Designing a minibinder against a Legionella RNA 2',3'-cyclic phosphodiesterase

A tyrosine on one of the target's loops touches two helices of the starting binder, at a site otherwise rich in arginine, lysine and histidine. The target is RNA 2',3'-cyclic phosphodiesterase from Legionella, and the minibinder has 63 residues and three helices.

Target sequence: MNTIRVFFAIVPPKEIRCHLLTVLQFLKQEMPGDYIRWVDIENLHITLHFIAQFRINDLALVSKRVSNALKDIPCFQLDLGPVEWFPSLRHPKILSLNVEPHDFLAKFVSIITQSFDFLNYPIESRSFRGHMTLARVHYQQKQQKLLSQFELGEIPPMTVDKIYFIESKPGQKRSTYTTLTEFQLLKTGQGK

Starting binder: SELVERGKELADALEENTSDEAYERLKEFLKNAIERVKRSGGSEEELEILRFMLIAARYEYQQ

This is the structural model for those sequences.
């Protein structure tokens, strides 16, 4: 069976990316060394829904169904921050940027997944956690200092006007991302 | 513990080359390790570490 790894995502627009780059540069200066694997700025994203074994033959149908589901949904804003360790400060594995509101995003994810639920892809039973992964810590690295508090400048609210459908190709040390489809949300209020 | 250290080795392998096989191996190992520790009366600290490793493995795999 021909399957690929895919996910639906929000990708930060250019103006937000500039702020994220500043955040990453600061964090890299505070935690230098090779014990942290940083996500490249062009790969930063908010995963909405991941499908490990997406059947390639479903691409056109899923794209059409999701497009129809999203075309009348207005653009919206998300709040980014704070930066925190996940799963916890005592078990710091993933450096994560929190994304709010979680409940709105969970409902948004449901709109996407319900549009193709008849295709019987596995259902996510866990609560949705809005986040953006910034970095990962290696388990087998020598002990190094990690920040426990993050005093970073505020990131302005992020306007979301489109959703990406992305293929993740596994590679050595990192995945390569290819956009398969983009879904535009409804522009309202501002006009231009 | 030996189970935690073995889990870390499998997690590092997944991080070096993400694959369905590497993830299933790690996931299966961690689930079995958690059950073994629960059954033998192992420490809550060891259980917490193994459970967090399972959560982190999913995040790694879903990238």
């Amino acid at each position: 069976m021909n399957t690929i790894r895919v996910f639906f995502a929000i990708v930060p627009p250019k103006e937000i990316r500039c702020h994220l780059l500043t955040v990453l540069q600061f964090l890299k200066q505070e935690m230098p060394g090779d014990y942290i694997r940083w996500v490249d700025i062009e790969n930063l994203h908010i995963t909405l829904h991941f499908i490990a074994q997406f059947r390639i033959n479903d691409l056109a149908l899923v794209s059409k169904r999701v497009s129809n589901a999203l075309k009348d949904i207005p653009c919206f804003q998300l709040d980014l921050g704070p930066v925190e360790w996940f799963p916890s400060l005592r078990h710091p594995k993933i450096l994560s940027l929190n994304v709010e509101p979680h409940d709105f995003l969970a409902k948004f994810v449901s709109i996407i997944t319900q549009s193709f639920d008849f295709l019987n892809y596995p259902i996510e039973s866990r609560s949705f956690r809005g986040h953006m992964t910034l970095a990962r810590v290696h388990y087998q690295q020598k002990q190094q200092k990690l920040l426990s508090q993050f005093e970073l400048g505020e990131i302005p609210p992020m306007t979301v006007d489109k959703i990406y459908f992305i293929e993740s190709k596994p590679g050595q040390k990192r995945s390569t991302y290819t956009t398969l489809t983009e879904f535009q949300l409804l522009k309202t209020g501002q006009g231009k | 513990s030996e189970l935690v250290e073995r889990g870390k080795e499998l997690a590092d392998a997944l991080e070096e080359n993400t694959s369905d096989e590497a993830y299933e191996r790690l996931k299966e190992f961690l689930k079995n390790a958690i059950e073994r520790v629960k059954r033998s009366g192992g420490s809550e600290e060891e259980l917490e570490i193994l459970r967090f490793m399972l959560i982190a493995a999913r995040y790694e795999y879903q990238q």

All structures and binding effects described here are computed predictions, not experimental results. Each variant is compared with the parent sequence, meaning the best design up to that point.

Q62L, at the end of helix 3, comes out behind the parent sequence in predicted affinity. Both glutamine and leucine rest against target F50, so the extra hydrophobicity finds no new partner. The polar amide may suit this spot better.

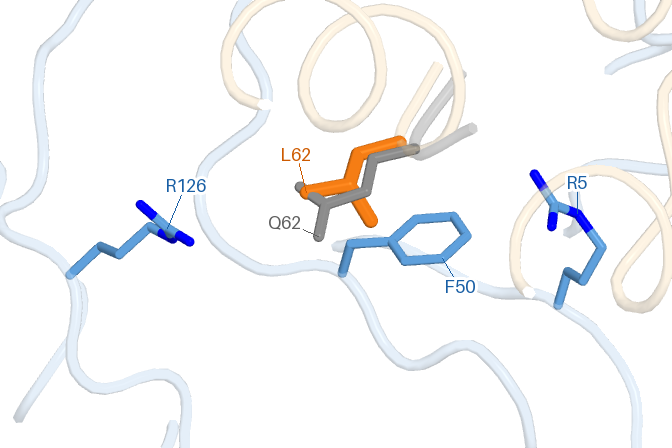
Q62L with target R5, F50 and R126, showing the old side chain in gray, the new one in orange and target residues in blue. Throughout, dashed lines are the polar contacts of just the one model drawn; only those that persist from model to model count as bonds in the text.

With Y61M, also in helix 3, the binder is expected to bind less tightly. Methionine keeps the backbone hydrogen bond to target R5 but loses tyrosine's packing against target R5 and A52. A flat ring probably covers that surface better than a thin chain.

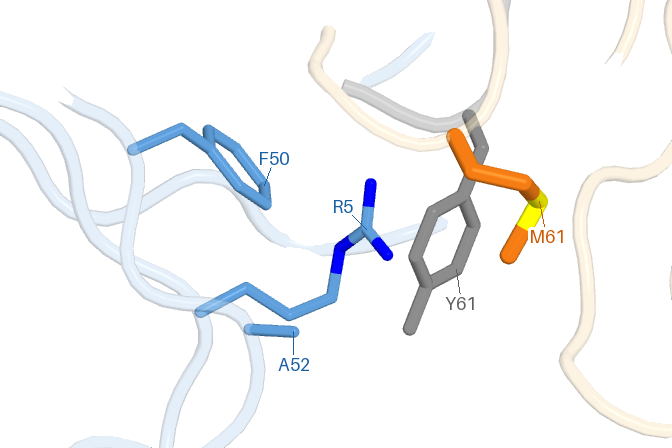
Y61M with target R5, F50 and A52.

For E60D in helix 3, the modelled interface is about as good as that of the parent sequence. The shorter acid trades salt bridges to target R37 and R136 for one to target K93, suggesting that this basic patch offers alternative partners. The swap is not kept.

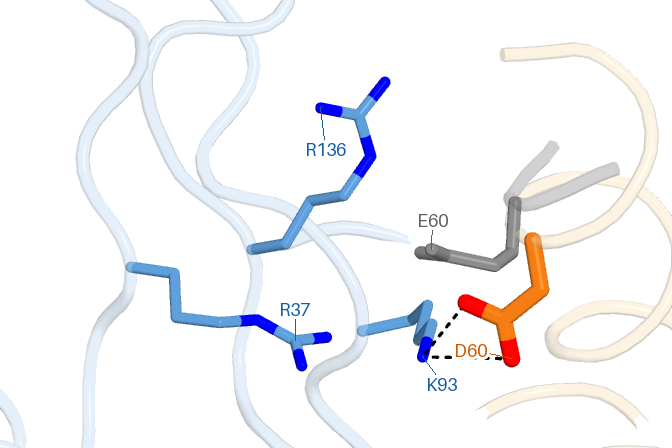
E60D with target R37, K93 and R136.

Introduced at the binder's C-terminus, Q63L compromises predicted affinity. Glutamine lies against target R136 while its backbone hydrogen-bonds to target S168, S175 and Y177. Leucine only grazes the area, apparently unseating the terminus from its polar partners.

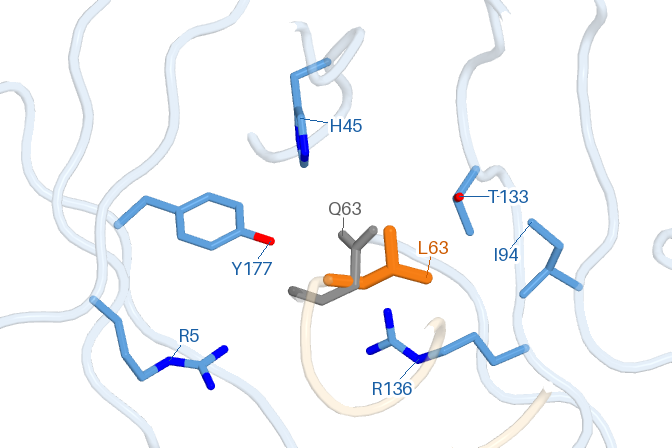
Q63L with target H45, T133, R136 and Y177.

The computed affinity of K8M, in helix 1, is lower than that of the parent sequence. Either side chain touches target Y139, so the local contact does not explain the drop. Elsewhere, binder E15 loses its salt bridge to target R37, and binder D20 its hydrogen bond to target Q53.

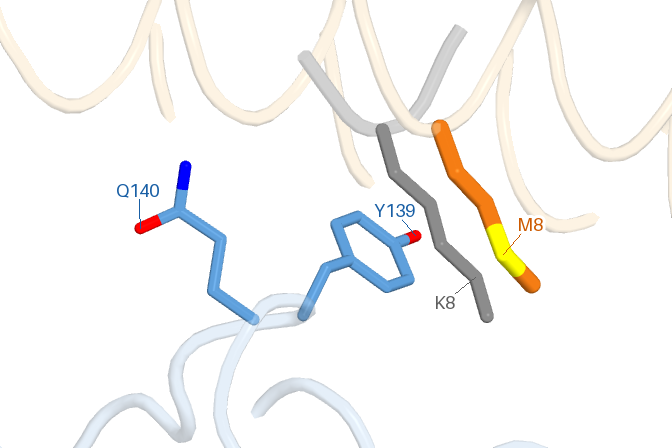
K8M with target Y139 and Q140.

Predicted affinity for D20N, in helix 2, stays about the same. A hydrogen bond to target Q53 gives way to bonds with target R5 and the backbone of target A52. The exchange appears to be an even one, and aspartate stays.

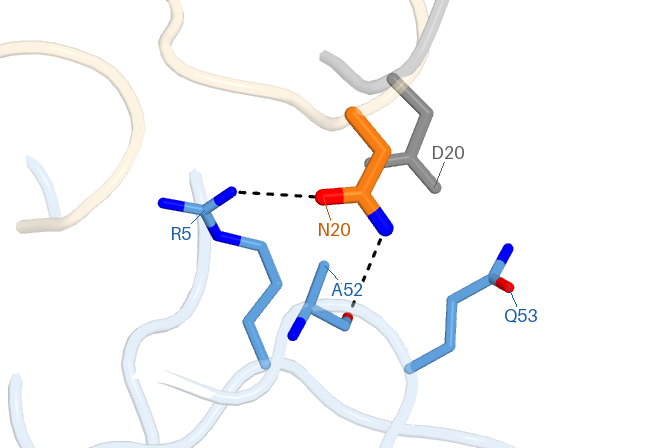
D20N with target R5, A52 and Q53.

F52E, in helix 3, comes out ahead in predicted affinity. Glutamate retains the ring's packing against target P87 and H91 and adds a hydrogen bond to target S88. A slimmer, more flexible side chain may fit this partly polar loop better. F52E joins the parent sequence.

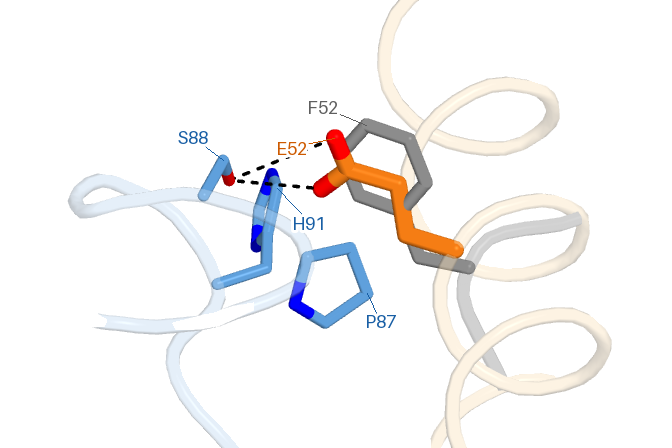
F52E with target P87, S88 and H91.

With Q62Y, binding is expected to weaken. Tyrosine contacts target F50 as glutamine does and picks up nothing else, while binder E15 and E16 lose contact with target H138. Pairing an aromatic ring with F50 brings no evident benefit.

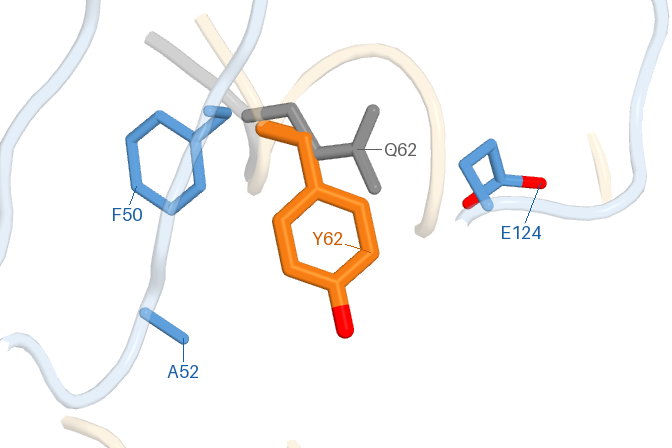
Q62Y with target F50, A52 and E124.

For E16Q/Q62F, the modelled interface is far worse than that of the parent sequence. In helix 1, neutralizing binder E16 removes a salt bridge to target R37 and packing against target H138 and K173, leaving only the backbone bond to K173. Binder F62 still meets target F50. Lost charge pairing plausibly adds to the cost of replacing Q62, but the effects cannot be separated.

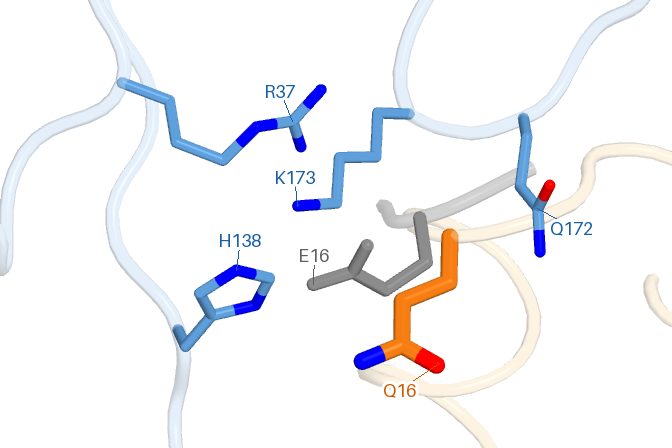
E16Q with target R37, H138, Q172 and K173.

Introducing K8W leaves predicted affinity about level. Tryptophan takes over lysine's contact with target Y139, while binder A11 loses its own. The large ring may simply redistribute the packing, and it is not carried forward.

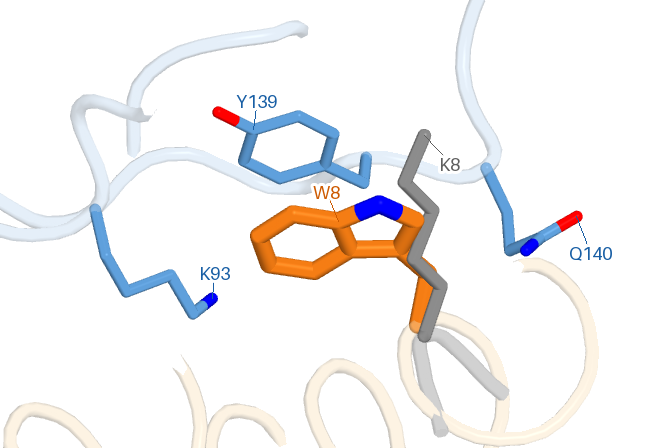
K8W with target K93, Y139 and Q140.

The computed affinity of N17D, in the loop after helix 1, is higher than that of the parent sequence. Asparagine only brushes target P170 and G171, and aspartate only G171, so direct contacts do not account for the gain. Added negative charge may suit the basic site, and binder E15 regains a salt bridge to target K93. N17D is kept.

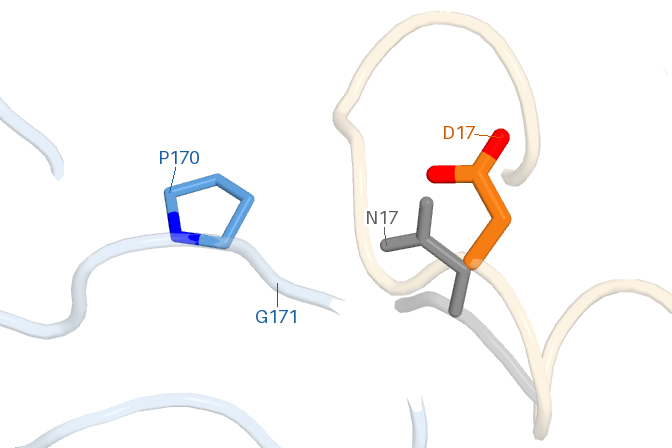
N17D with target P170 and G171.

Predicted affinity for Y59A, in helix 3, is essentially unchanged. Alanine still reaches target F86 but gives up target I94 and H131, which suggests that the ring contributes less than its contacts imply. The parent sequence retains tyrosine.

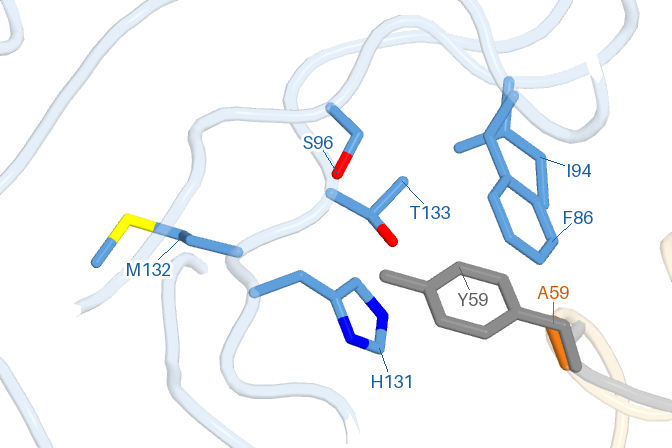
Y59A with target F86, I94 and H131.

D12N/I49F comes out ahead of the parent sequence in modelled affinity. In helix 1, binder N12 keeps its packing against target H138 and Y139 and its bond to the Y139 backbone, but loses target Q140 and a salt bridge to target K93. In helix 3, binder F49 spans target H91 and Y139, where isoleucine reaches only H91. That aromatic packing may help, though neither swap is tested alone. Both are carried forward.

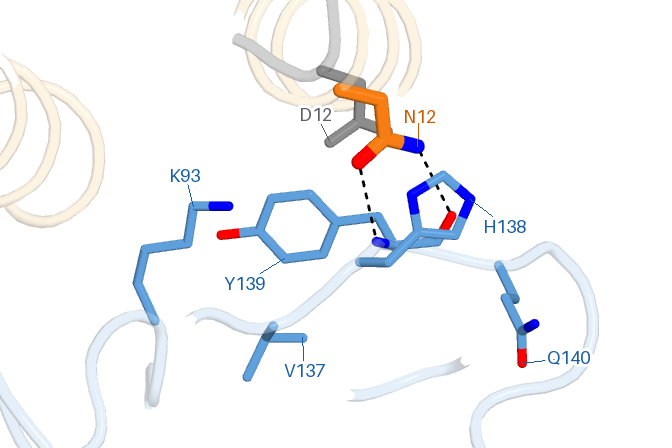
D12N with target K93, H138, Y139 and Q140.

With T18W, in the loop after helix 1, the binder is expected to hold less tightly. Threonine hydrogen-bonds to target R5, G171 and S175 through its backbone or hydroxyl and lies against target R174. Tryptophan keeps only the backbone bond to G171 and leans on target P170. A small polar residue seems better matched to this loop.

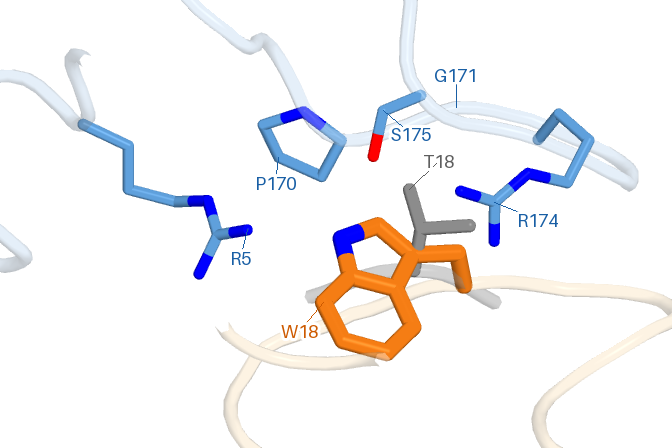
T18W with target R5, P170, G171, R174 and S175.

For E52M, the predicted interface is about equal to that of the parent sequence, which keeps glutamate. Methionine preserves the packing against target P87 and H91 without the hydrogen bonds to target S88 and H91. The earlier gain from F52E may therefore owe more to replacing the ring than to hydrogen bonding.

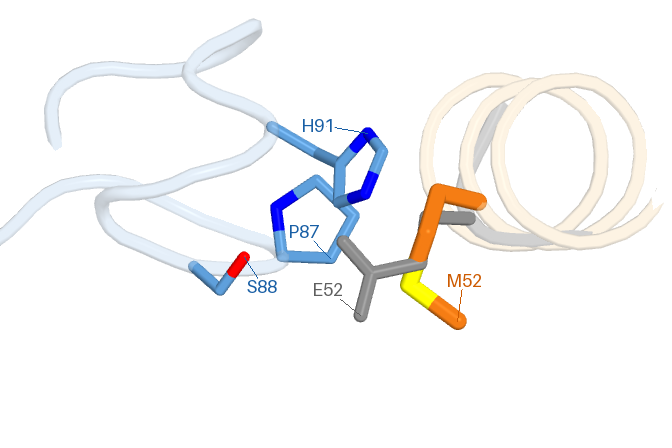
E52M with target P87, S88 and H91.

Introducing D20E/E60F lowers predicted affinity. Binder residue 20 exchanges a salt bridge to target R5 for a hydrogen bond to target Q53. Binder F60 still sits against target I94 and R136 but cannot pair with the arginine's charge. Either lost salt bridge could contribute.

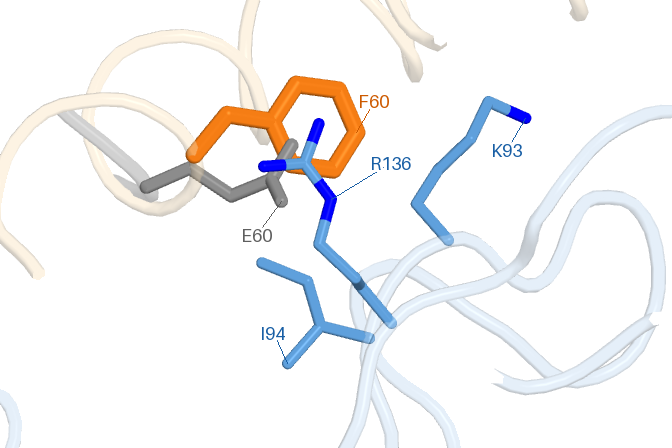
E60F with target K93, I94 and R136.

The computed affinity of K8P/E52D is lower than that of the parent sequence. Binder D52 reproduces glutamate's contacts with target P87, S88 and H91, and binder P8 touches target Q140 and Q141 as well as Y139. However, binder F49 and M53 both lose Y139. Proline may distort helix 1, or the shorter acid may shift helix 3, and this variant cannot tell the two apart.

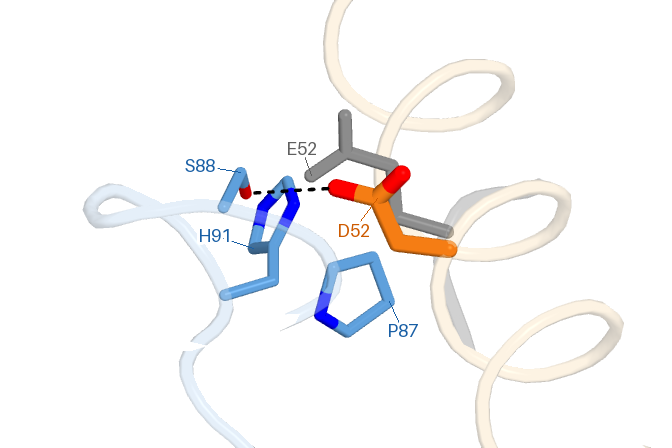
E52D with target P87, S88 and H91.

The best design overall carries D12N/N17D/I49F/F52E and is predicted to bind far better than the start, with a confidently modelled interface.

Final binder: SELVERGKELANALEEDTSDEAYERLKEFLKNAIERVKRSGGSEEELEFLREMLIAARYEYQQ

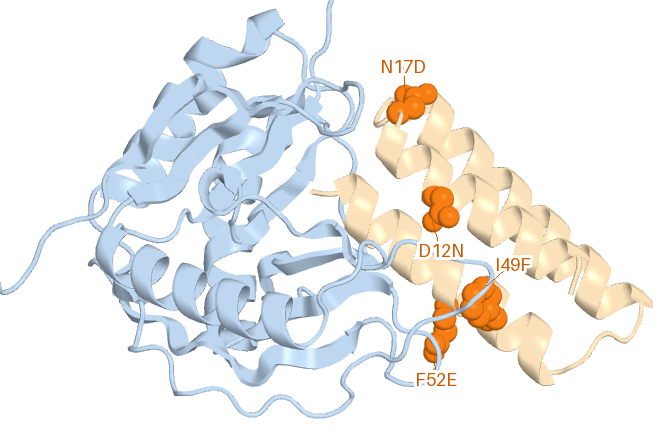
The final complex, with the target in pale blue, the binder in pale orange and the side chains that differ from the start as orange spheres.

The predictions favor a binder that meets this basic site with acidic side chains. In the final model, binder E15 pairs with target R37, E16 with target K173, D20 with target R5, E45 and E48 with target R90, and E60 with target R136. Aspartate is also favored at binder position 17, despite little direct contact. Not every charge is required, since asparagine is tolerated at 20 and, alongside F49, at 12.

For packing and hydrogen bonding, the models favor binder K8, A11, N12, F49 and M53 gathered around target Y139. They prefer a flexible glutamate or methionine at binder position 52, a small polar threonine at 18, tyrosine at 61 and glutamine at 62 and 63, while position 59 can do without its ring. They disfavor tryptophan at 18, methionine at 8 or 61, leucine or aromatics at 62, and leucine at 63. On the less certain evidence of paired swaps, they also argue against proline in helix 1 and against removing the charge at 16 or 60.